Q: How does this starting antibody Fv sit on its target, the archaeal large ribosomal subunit protein eL33?

Target: MKGIILNYARGKHNQRNHHMLIEIEGVKSREEASRFIGRKVIWKSKTGKKIMGKIVKPHGEKGVVRARFDIGLPGQALGDEVLIR

Starting design: VH: EVQLQESGPSLVKPSQTLSLTCSVTGDSITDTLWSWIRKFPGNKLEYMGYIGPEGNTYYHPSLKSRISITRDTSKNQYYLQLNSVTTEDTATYYCARYNYMYWGQGTSVTVSS VL: DIVLTQSPATLSVTPGDSVSLSCRASQSIDEFLHWYQQKSHESPRLLIKYANTRASGIPSRFSGSGSGTDFTLSINSVETEDFGMYFCQQTINQLRTFGGGTKLEIK

A: The structures and outcomes here are all computed, not measured. HC and LC mark the antibody's heavy and light chains, numbered sequentially; residues without either label belong to the target.

The Fv covers several strands and neighboring loops. HC loops lie against Ile4, Leu6 and Gly79, while HC Arg97 pairs with Glu23. LC aromatics rest on Lys2 and Glu81, and LC acids pair with Lys2 and Lys44.

Q: Take HC aspartate 31 to asparagine, HC glutamate 54 to serine and LC tyrosine 50 to threonine. The acids pair with Lys62 and Arg10; the tyrosine contacts Lys2, Glu25 and Glu81. Tighter or looser predicted binding?

A: Far looser, with no reliable pose. Removing two salt bridges and an aromatic surface together is probably too much.

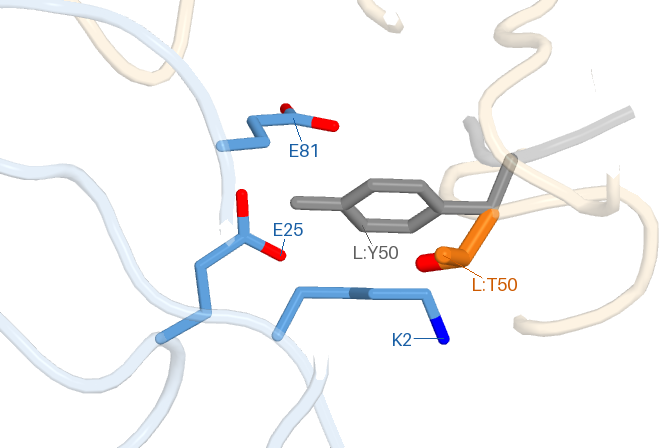
LC tyrosine 50 to threonine near Lys2, Glu25 and Glu81, with old side chain gray, new orange and target blue. Only one of the repeated predictions is pictured each time, with dashes for its possible hydrogen bonds; the text follows the consensus of the predictions, so the two can differ.

Q: HC asparagine 56 to glutamine, with LC isoleucine 92 to lysine? The asparagine hydrogen-bonds to Asn7 and Leu6's backbone; the isoleucine grazes Asp80. Does this improve or spoil modelled binding?

A: It improves it, becoming the baseline. HC Gln56 keeps the Leu6 bond and leans on Asn7, but LC Lys92 approaches the like-charged Lys44, and two bonds to Leu78's backbone disappear. The contacts don't explain the gain.

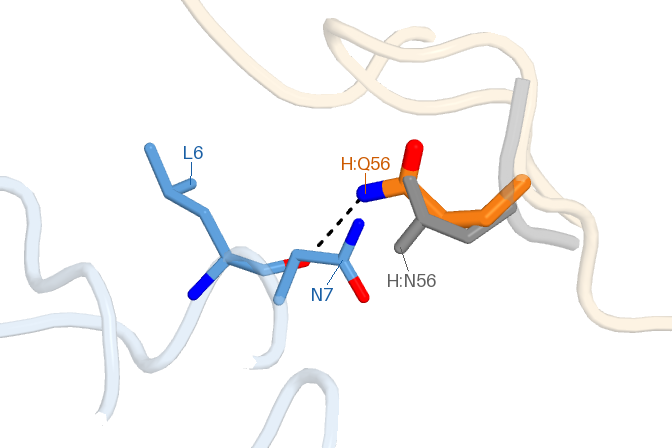
HC asparagine 56 to glutamine beside Leu6 and Asn7.

Q: Consider HC aspartate 31 to asparagine, at the Lys62 salt bridge, plus LC lysine 92 to isoleucine, near Lys44. Does predicted binding rise?

A: No, it stays about flat, and the baseline stands. Both new residues make only glancing contact. The bridge may be dispensable, or relief from repulsion may offset its loss.

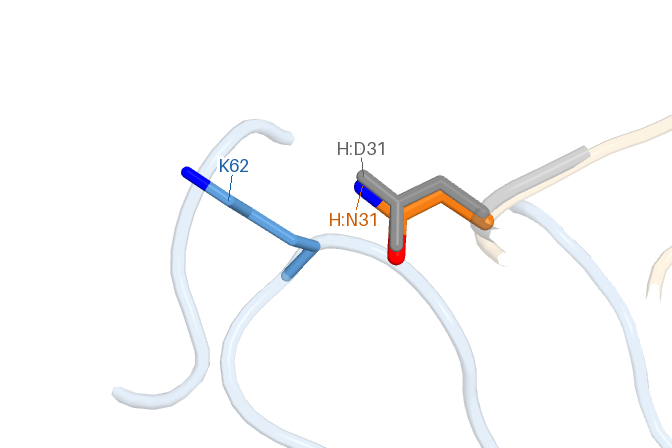
HC aspartate 31 to asparagine beside Lys62.

Q: Now HC asparagine 99 to serine, LC alanine 55 to glutamate and LC glutamine 94 to arginine. The asparagine touches Ile4, the alanine nothing steadily, and the glutamine Leu78, Gly79 and Asp80. Tighter or looser in the prediction?

A: Far tighter, and this becomes the baseline. HC Ser99 hydrogen-bonds to Glu23, LC Arg94 lies along Leu78 and Gly79, and LC Glu55 makes no lasting contact. A small hydroxyl plausibly suits Glu23's carboxylate, though no edit is isolated.

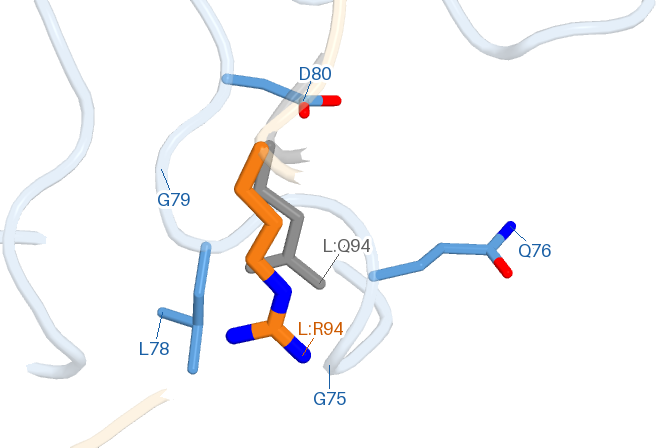
LC glutamine 94 to arginine near Leu78, Gly79 and Asp80.

Q: What about HC serine 99 to aspartate and LC arginine 94 to lysine, at those Glu23 and Leu78–Gly79 contacts? Do they help or hurt expected binding?

A: They hurt it greatly, leaving no dependable pose. Aspartate would probably face Glu23, acid against acid.

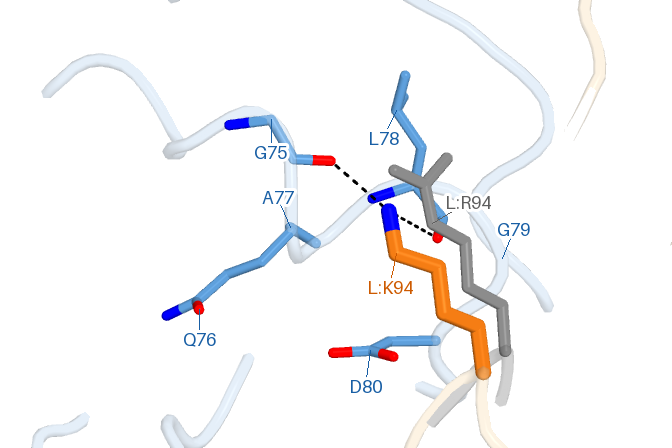
LC arginine 94 to lysine near Leu78 and Gly79.

Q: LC lysine 92 to asparagine, with LC arginine 94 to valine? The lysine brushes Lys44, Ser45, Asp80 and Glu81; the arginine covers Leu78 and Gly79. Does computed binding rise?

A: No, it falls sharply. LC Asn92 only skims Asp80, and LC Val94 seems too short to cover the Leu78–Gly79 stretch.

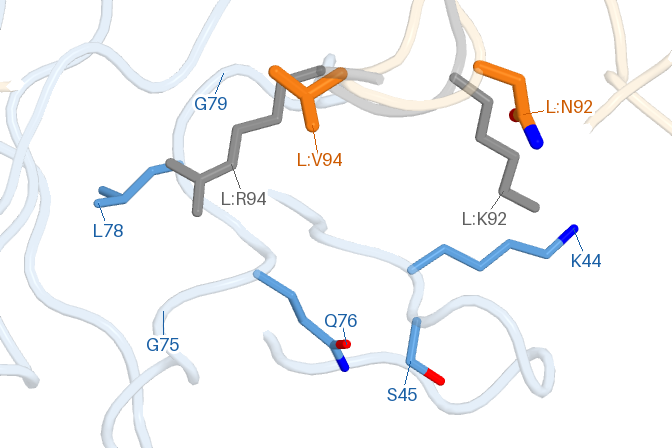
LC arginine 94 to valine and lysine 92 to asparagine near Lys44, Leu78 and Gly79.

Q: Take HC tyrosine 98 to arginine, HC tyrosine 100 to leucine and LC lysine 92 to arginine. These touch Ile4 and Gly79, Glu25, and, lightly, the Lys44 area, respectively. Is predicted binding tighter or looser?

A: Neither, really, so the baseline stays. HC Arg98 keeps Ile4 and pairs with Glu23, while HC Leu100 loses contact. LC Arg92 bonds to the Lys44 and Ser45 backbone despite Lys44's like charge. Gains and losses may cancel.

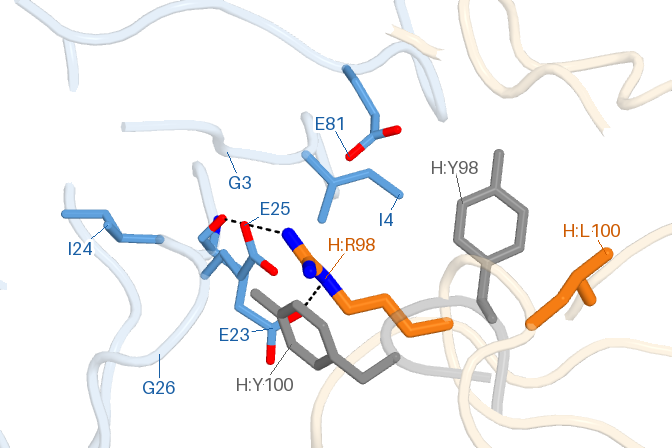
HC tyrosine 98 to arginine and tyrosine 100 to leucine near Ile4, Glu23 and Glu25.

Q: Next, LC phenylalanine 32 to tyrosine and LC tyrosine 50 to methionine. Both rings rest on Lys2 and Glu81, and the tyrosine hydrogen-bonds to Glu81. Does this improve or spoil modelled binding?

A: It spoils it badly, and no convincing pose emerges. Methionine lacks both the flat ring and the hydroxyl, which may matter here.

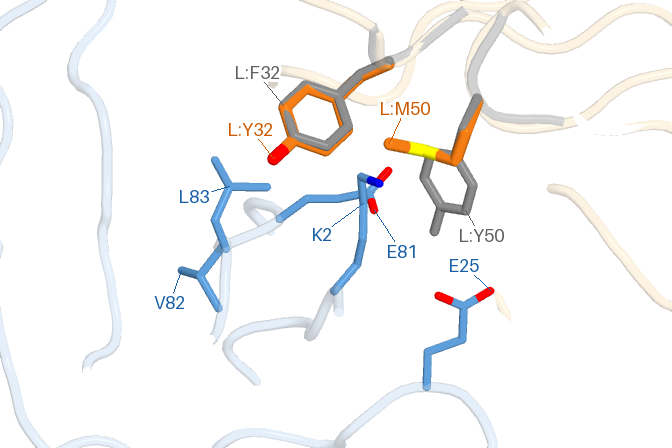
LC phenylalanine 32 to tyrosine and tyrosine 50 to methionine, overlaid on the baseline pose near Lys2 and Glu81.

Q: HC aspartate 31 to valine, LC phenylalanine 32 to alanine and LC lysine 92 to glutamine? The aspartate pairs with Lys62, the ring covers Lys2 and Glu81, and the lysine grazes Lys44 and Asp80. Does predicted binding rise?

A: No, it drops steeply. HC Val31 still touches Lys62, but the new LC residues hardly reach the target, and LC Glu31 loses Lys2. The missing ring probably unsettles that patch.

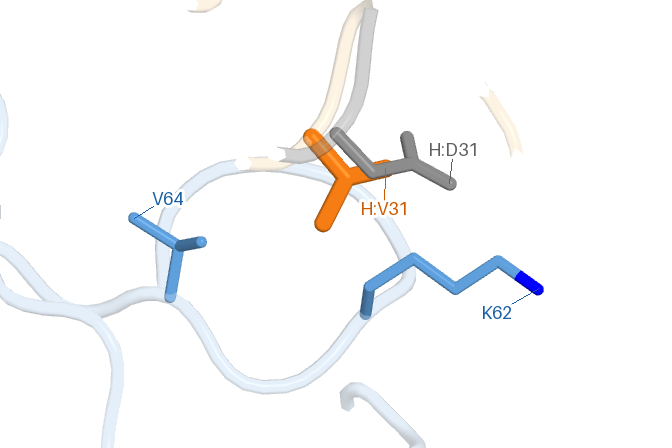
HC aspartate 31 to valine near Lys62 and Val64.

Q: Consider HC tyrosine 50 to glutamine and HC tyrosine 100 to glycine. The first skims Leu78 and Gly79; the second rests on Glu25. Tighter or looser, as computed?

A: Looser. Neither replacement holds a contact, and LC Arg94 slips off Leu78. HC Tyr50 may support that neighbor.

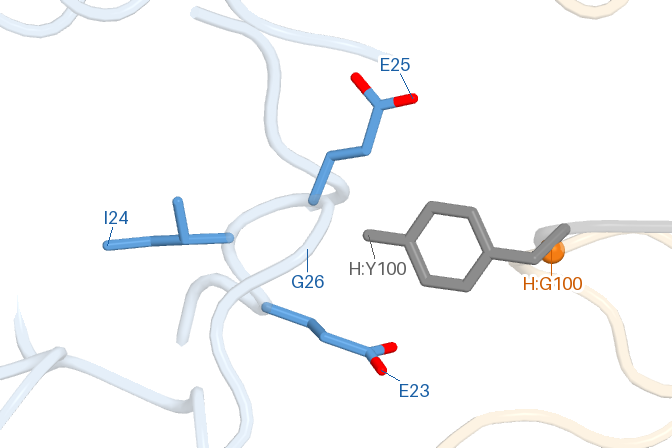
HC tyrosine 100 to glycine near Glu25 and Gly26.

Q: Now HC glutamine 56 to lysine, HC serine 99 to valine and LC phenylalanine 32 to tyrosine, where the contacts are Leu6 and Asn7, Glu23, and Lys2 and Glu81, respectively. Do they help or hurt predicted binding?

A: They hurt it severely, with no trustworthy pose. Valine cannot reproduce serine's bond to Glu23, one possible cause among several.

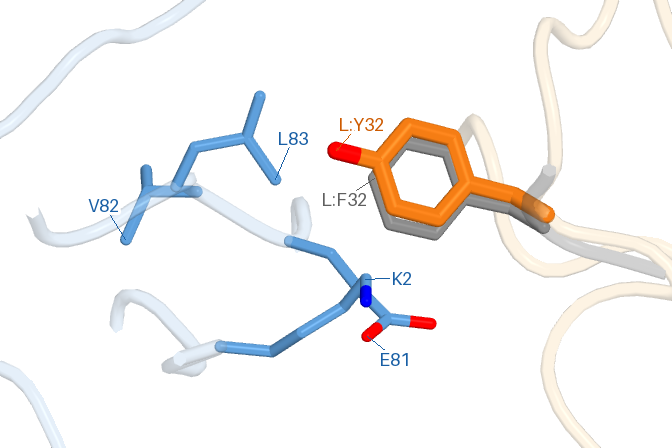
LC phenylalanine 32 to tyrosine, overlaid on the baseline pose near Lys2 and Glu81.

Q: HC serine 99 to leucine, HC tyrosine 100 to serine and LC phenylalanine 32 to tyrosine? The HC residues meet Glu23 and Glu25; the LC ring meets Lys2 and Glu81. Does expected binding rise?

A: No, it falls a long way. LC Tyr32 keeps both contacts, but HC Leu99 merely brushes Glu81, HC Ser100 loses touch, and contacts with Leu6 and Asn7 thin out. Leucine's bulk may displace the HC loops.

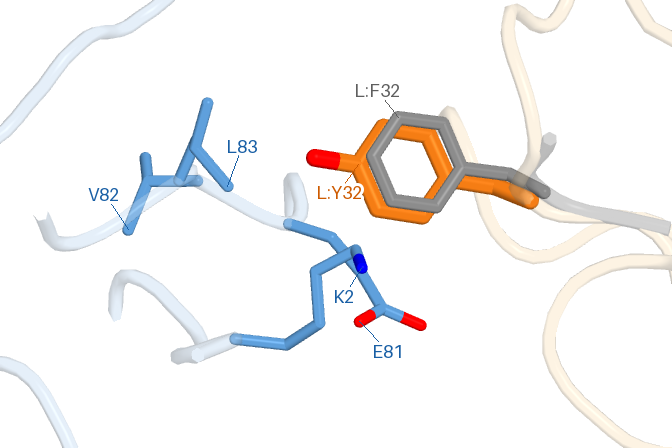
LC phenylalanine 32 to tyrosine near Lys2 and Glu81.

Q: Take HC tyrosine 100 to phenylalanine, LC histidine 34 to arginine and LC arginine 94 to phenylalanine. These lie on Glu25, lightly against Glu81, and along Leu78–Gly79, respectively. Tighter or looser predicted binding?

A: Much looser. Without a credible pose, the cause is unclear, though LC Arg34 might crowd the residues around Glu81.

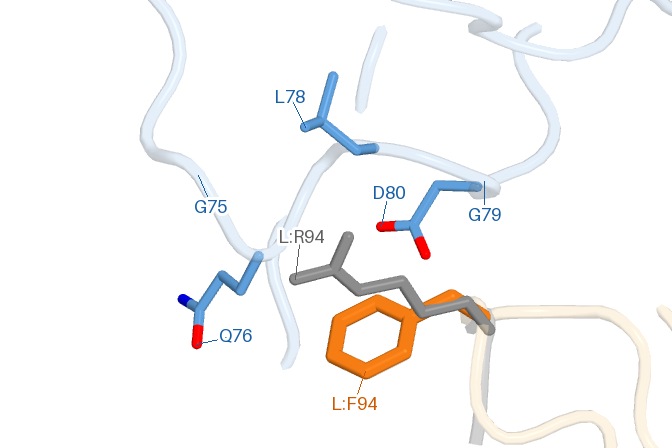
LC arginine 94 to phenylalanine near Leu78 and Gly79.

Q: LC aspartate 30 to tyrosine, with LC tyrosine 50 to methionine? The aspartate pairs with Lys44; the tyrosine contacts Lys2 and Glu81. Does this improve or spoil computed binding?

A: It spoils it considerably. LC Tyr30 leans on Lys44 and bonds to the Ser45 and Gly48 backbone. However, LC Met50 touches only Lys2, which LC Glu31 and LC Phe32 both release. Disrupting that cluster apparently outweighs the new bonds.

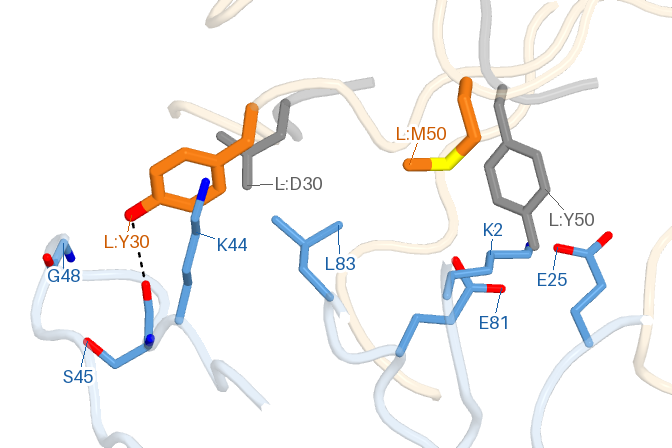
LC tyrosine 50 to methionine and aspartate 30 to tyrosine near Lys2, Lys44 and Glu81.

Q: Consider HC tyrosine 50 to glutamate, beside Leu78 and Gly79, and HC glutamine 56 to histidine, against Leu6 and Asn7. Does modelled binding rise?

A: No, it falls sharply, and the pose is uncertain. Glutamate may sit poorly by backbone carbonyls, and histidine may miss the Leu6 bond.

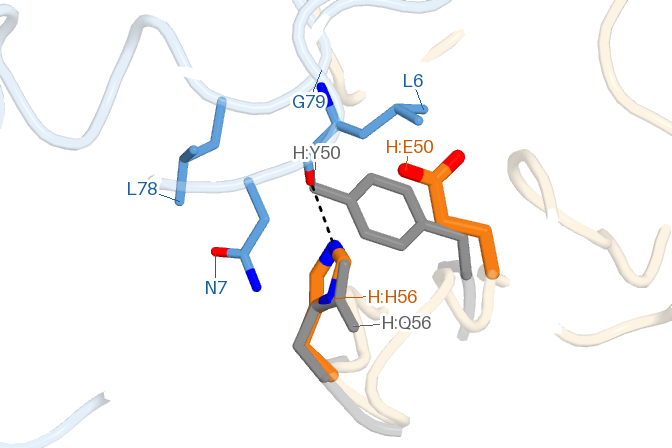
HC glutamine 56 to histidine and tyrosine 50 to glutamate near Leu6, Asn7, Leu78 and Gly79.

Q: LC glutamine 27 to isoleucine, and LC arginine 94 to lysine? The glutamine grazes Lys46; the arginine covers Leu78 and Gly79. Is the prediction tighter or looser?

A: Looser. LC Ile27 has no stable contact. LC Lys94 keeps Gly79 but trades packing on Leu78 for a backbone bond, suggesting that charge alone cannot replace arginine's shape.

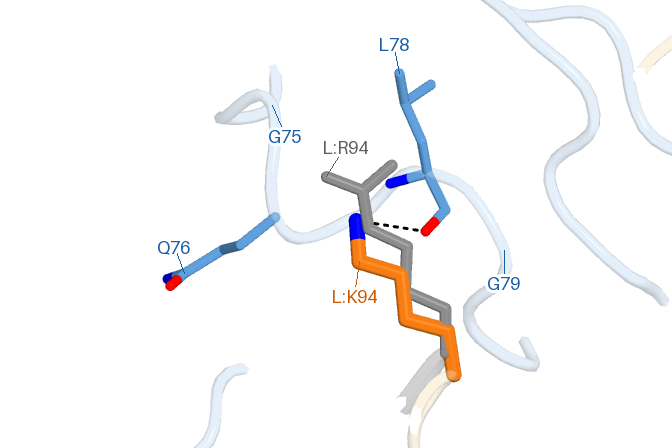
LC arginine 94 to lysine near Leu78 and Gly79.

Q: Now HC tyrosine 50 to phenylalanine, which alters a light Leu78–Gly79 contact, plus LC phenylalanine 32 to valine and LC tyrosine 50 to glycine, both on Lys2 and Glu81. Do they help or hurt predicted binding?

A: They hurt it greatly. HC Phe50 settles onto Leu78 and Gly79, but LC Val32 retains only Glu81, LC Gly50 holds nothing, and LC Glu31 loses its salt bridge. Uncovering Lys2 is the likely cost.

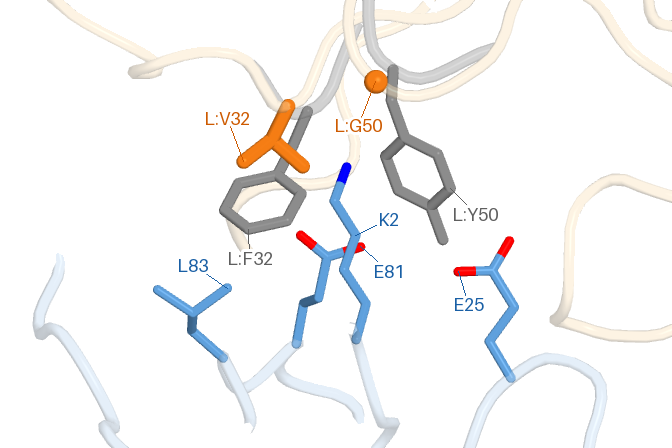
LC phenylalanine 32 to valine and tyrosine 50 to glycine near Lys2 and Glu81.

Q: Take HC glutamine 56 to serine, HC tyrosine 98 to tryptophan and LC glutamate 31 to glutamine. They contact Leu6 and Asn7, Ile4 and Gly79, and Lys2, respectively. Does computed binding rise?

A: No, it falls. HC Trp98 spreads across Gly3, Ile4, Glu23 and Glu25 but loses the bond to Gly79's backbone. HC Ser56 loses contact, and LC Gln31 cannot form the Lys2 salt bridge. Broader packing apparently doesn't repay those losses.

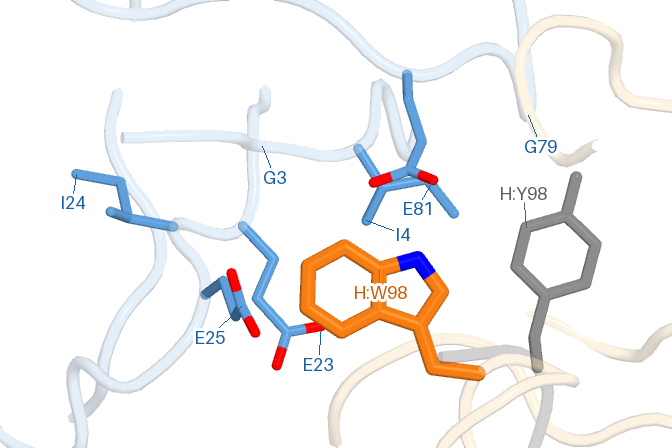
HC tyrosine 98 to tryptophan near Ile4, Glu23, Glu25 and Gly79.

Q: Which design comes out best?

A: The baseline carrying HC Gln56, HC Ser99, LC Glu55, LC Lys92 and LC Arg94. It is predicted to bind far better than the start, with a confidently modelled interface.

Final design: VH: EVQLQESGPSLVKPSQTLSLTCSVTGDSITDTLWSWIRKFPGNKLEYMGYIGPEGQTYYHPSLKSRISITRDTSKNQYYLQLNSVTTEDTATYYCARYSYMYWGQGTSVTVSS VL: DIVLTQSPATLSVTPGDSVSLSCRASQSIDEFLHWYQQKSHESPRLLIKYANTRESGIPSRFSGSGSGTDFTLSINSVETEDFGMYFCQQTKNRLRTFGGGTKLEIK

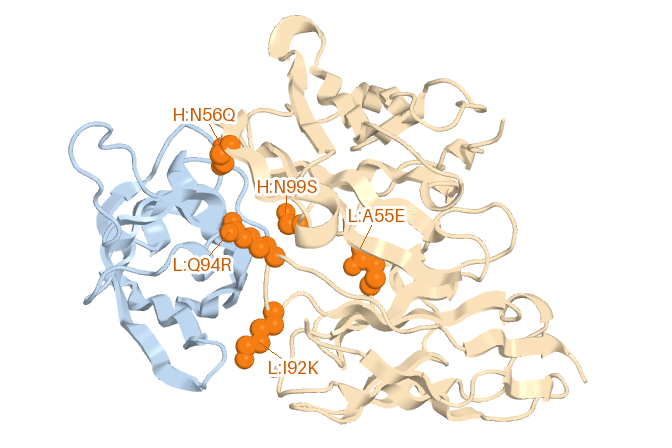
The final complex, target pale blue and binder pale orange, with changed side chains as orange spheres.

Q: What does this target want from a binder?

A: Because the edits come in groups, each position's role is an inference. The predictions favor LC Phe32 and LC Tyr50 over Lys2 and Glu81, with an acid at LC 31 pairing with Lys2. At Glu23, they favor HC Arg97 and a small hydrogen-bond donor at HC 99. They also favor arginine at LC 94 along Leu78–Gly79, glutamine at HC 56 reaching Leu6's backbone, and a long side chain at HC 98 against Ile4, where tyrosine or arginine appears to serve.

HC 31, HC 100 and LC 92 seem more tolerant. The predictions disfavor removing either LC ring, placing an acidic or hydrophobic residue at HC 99, and shortening LC 94.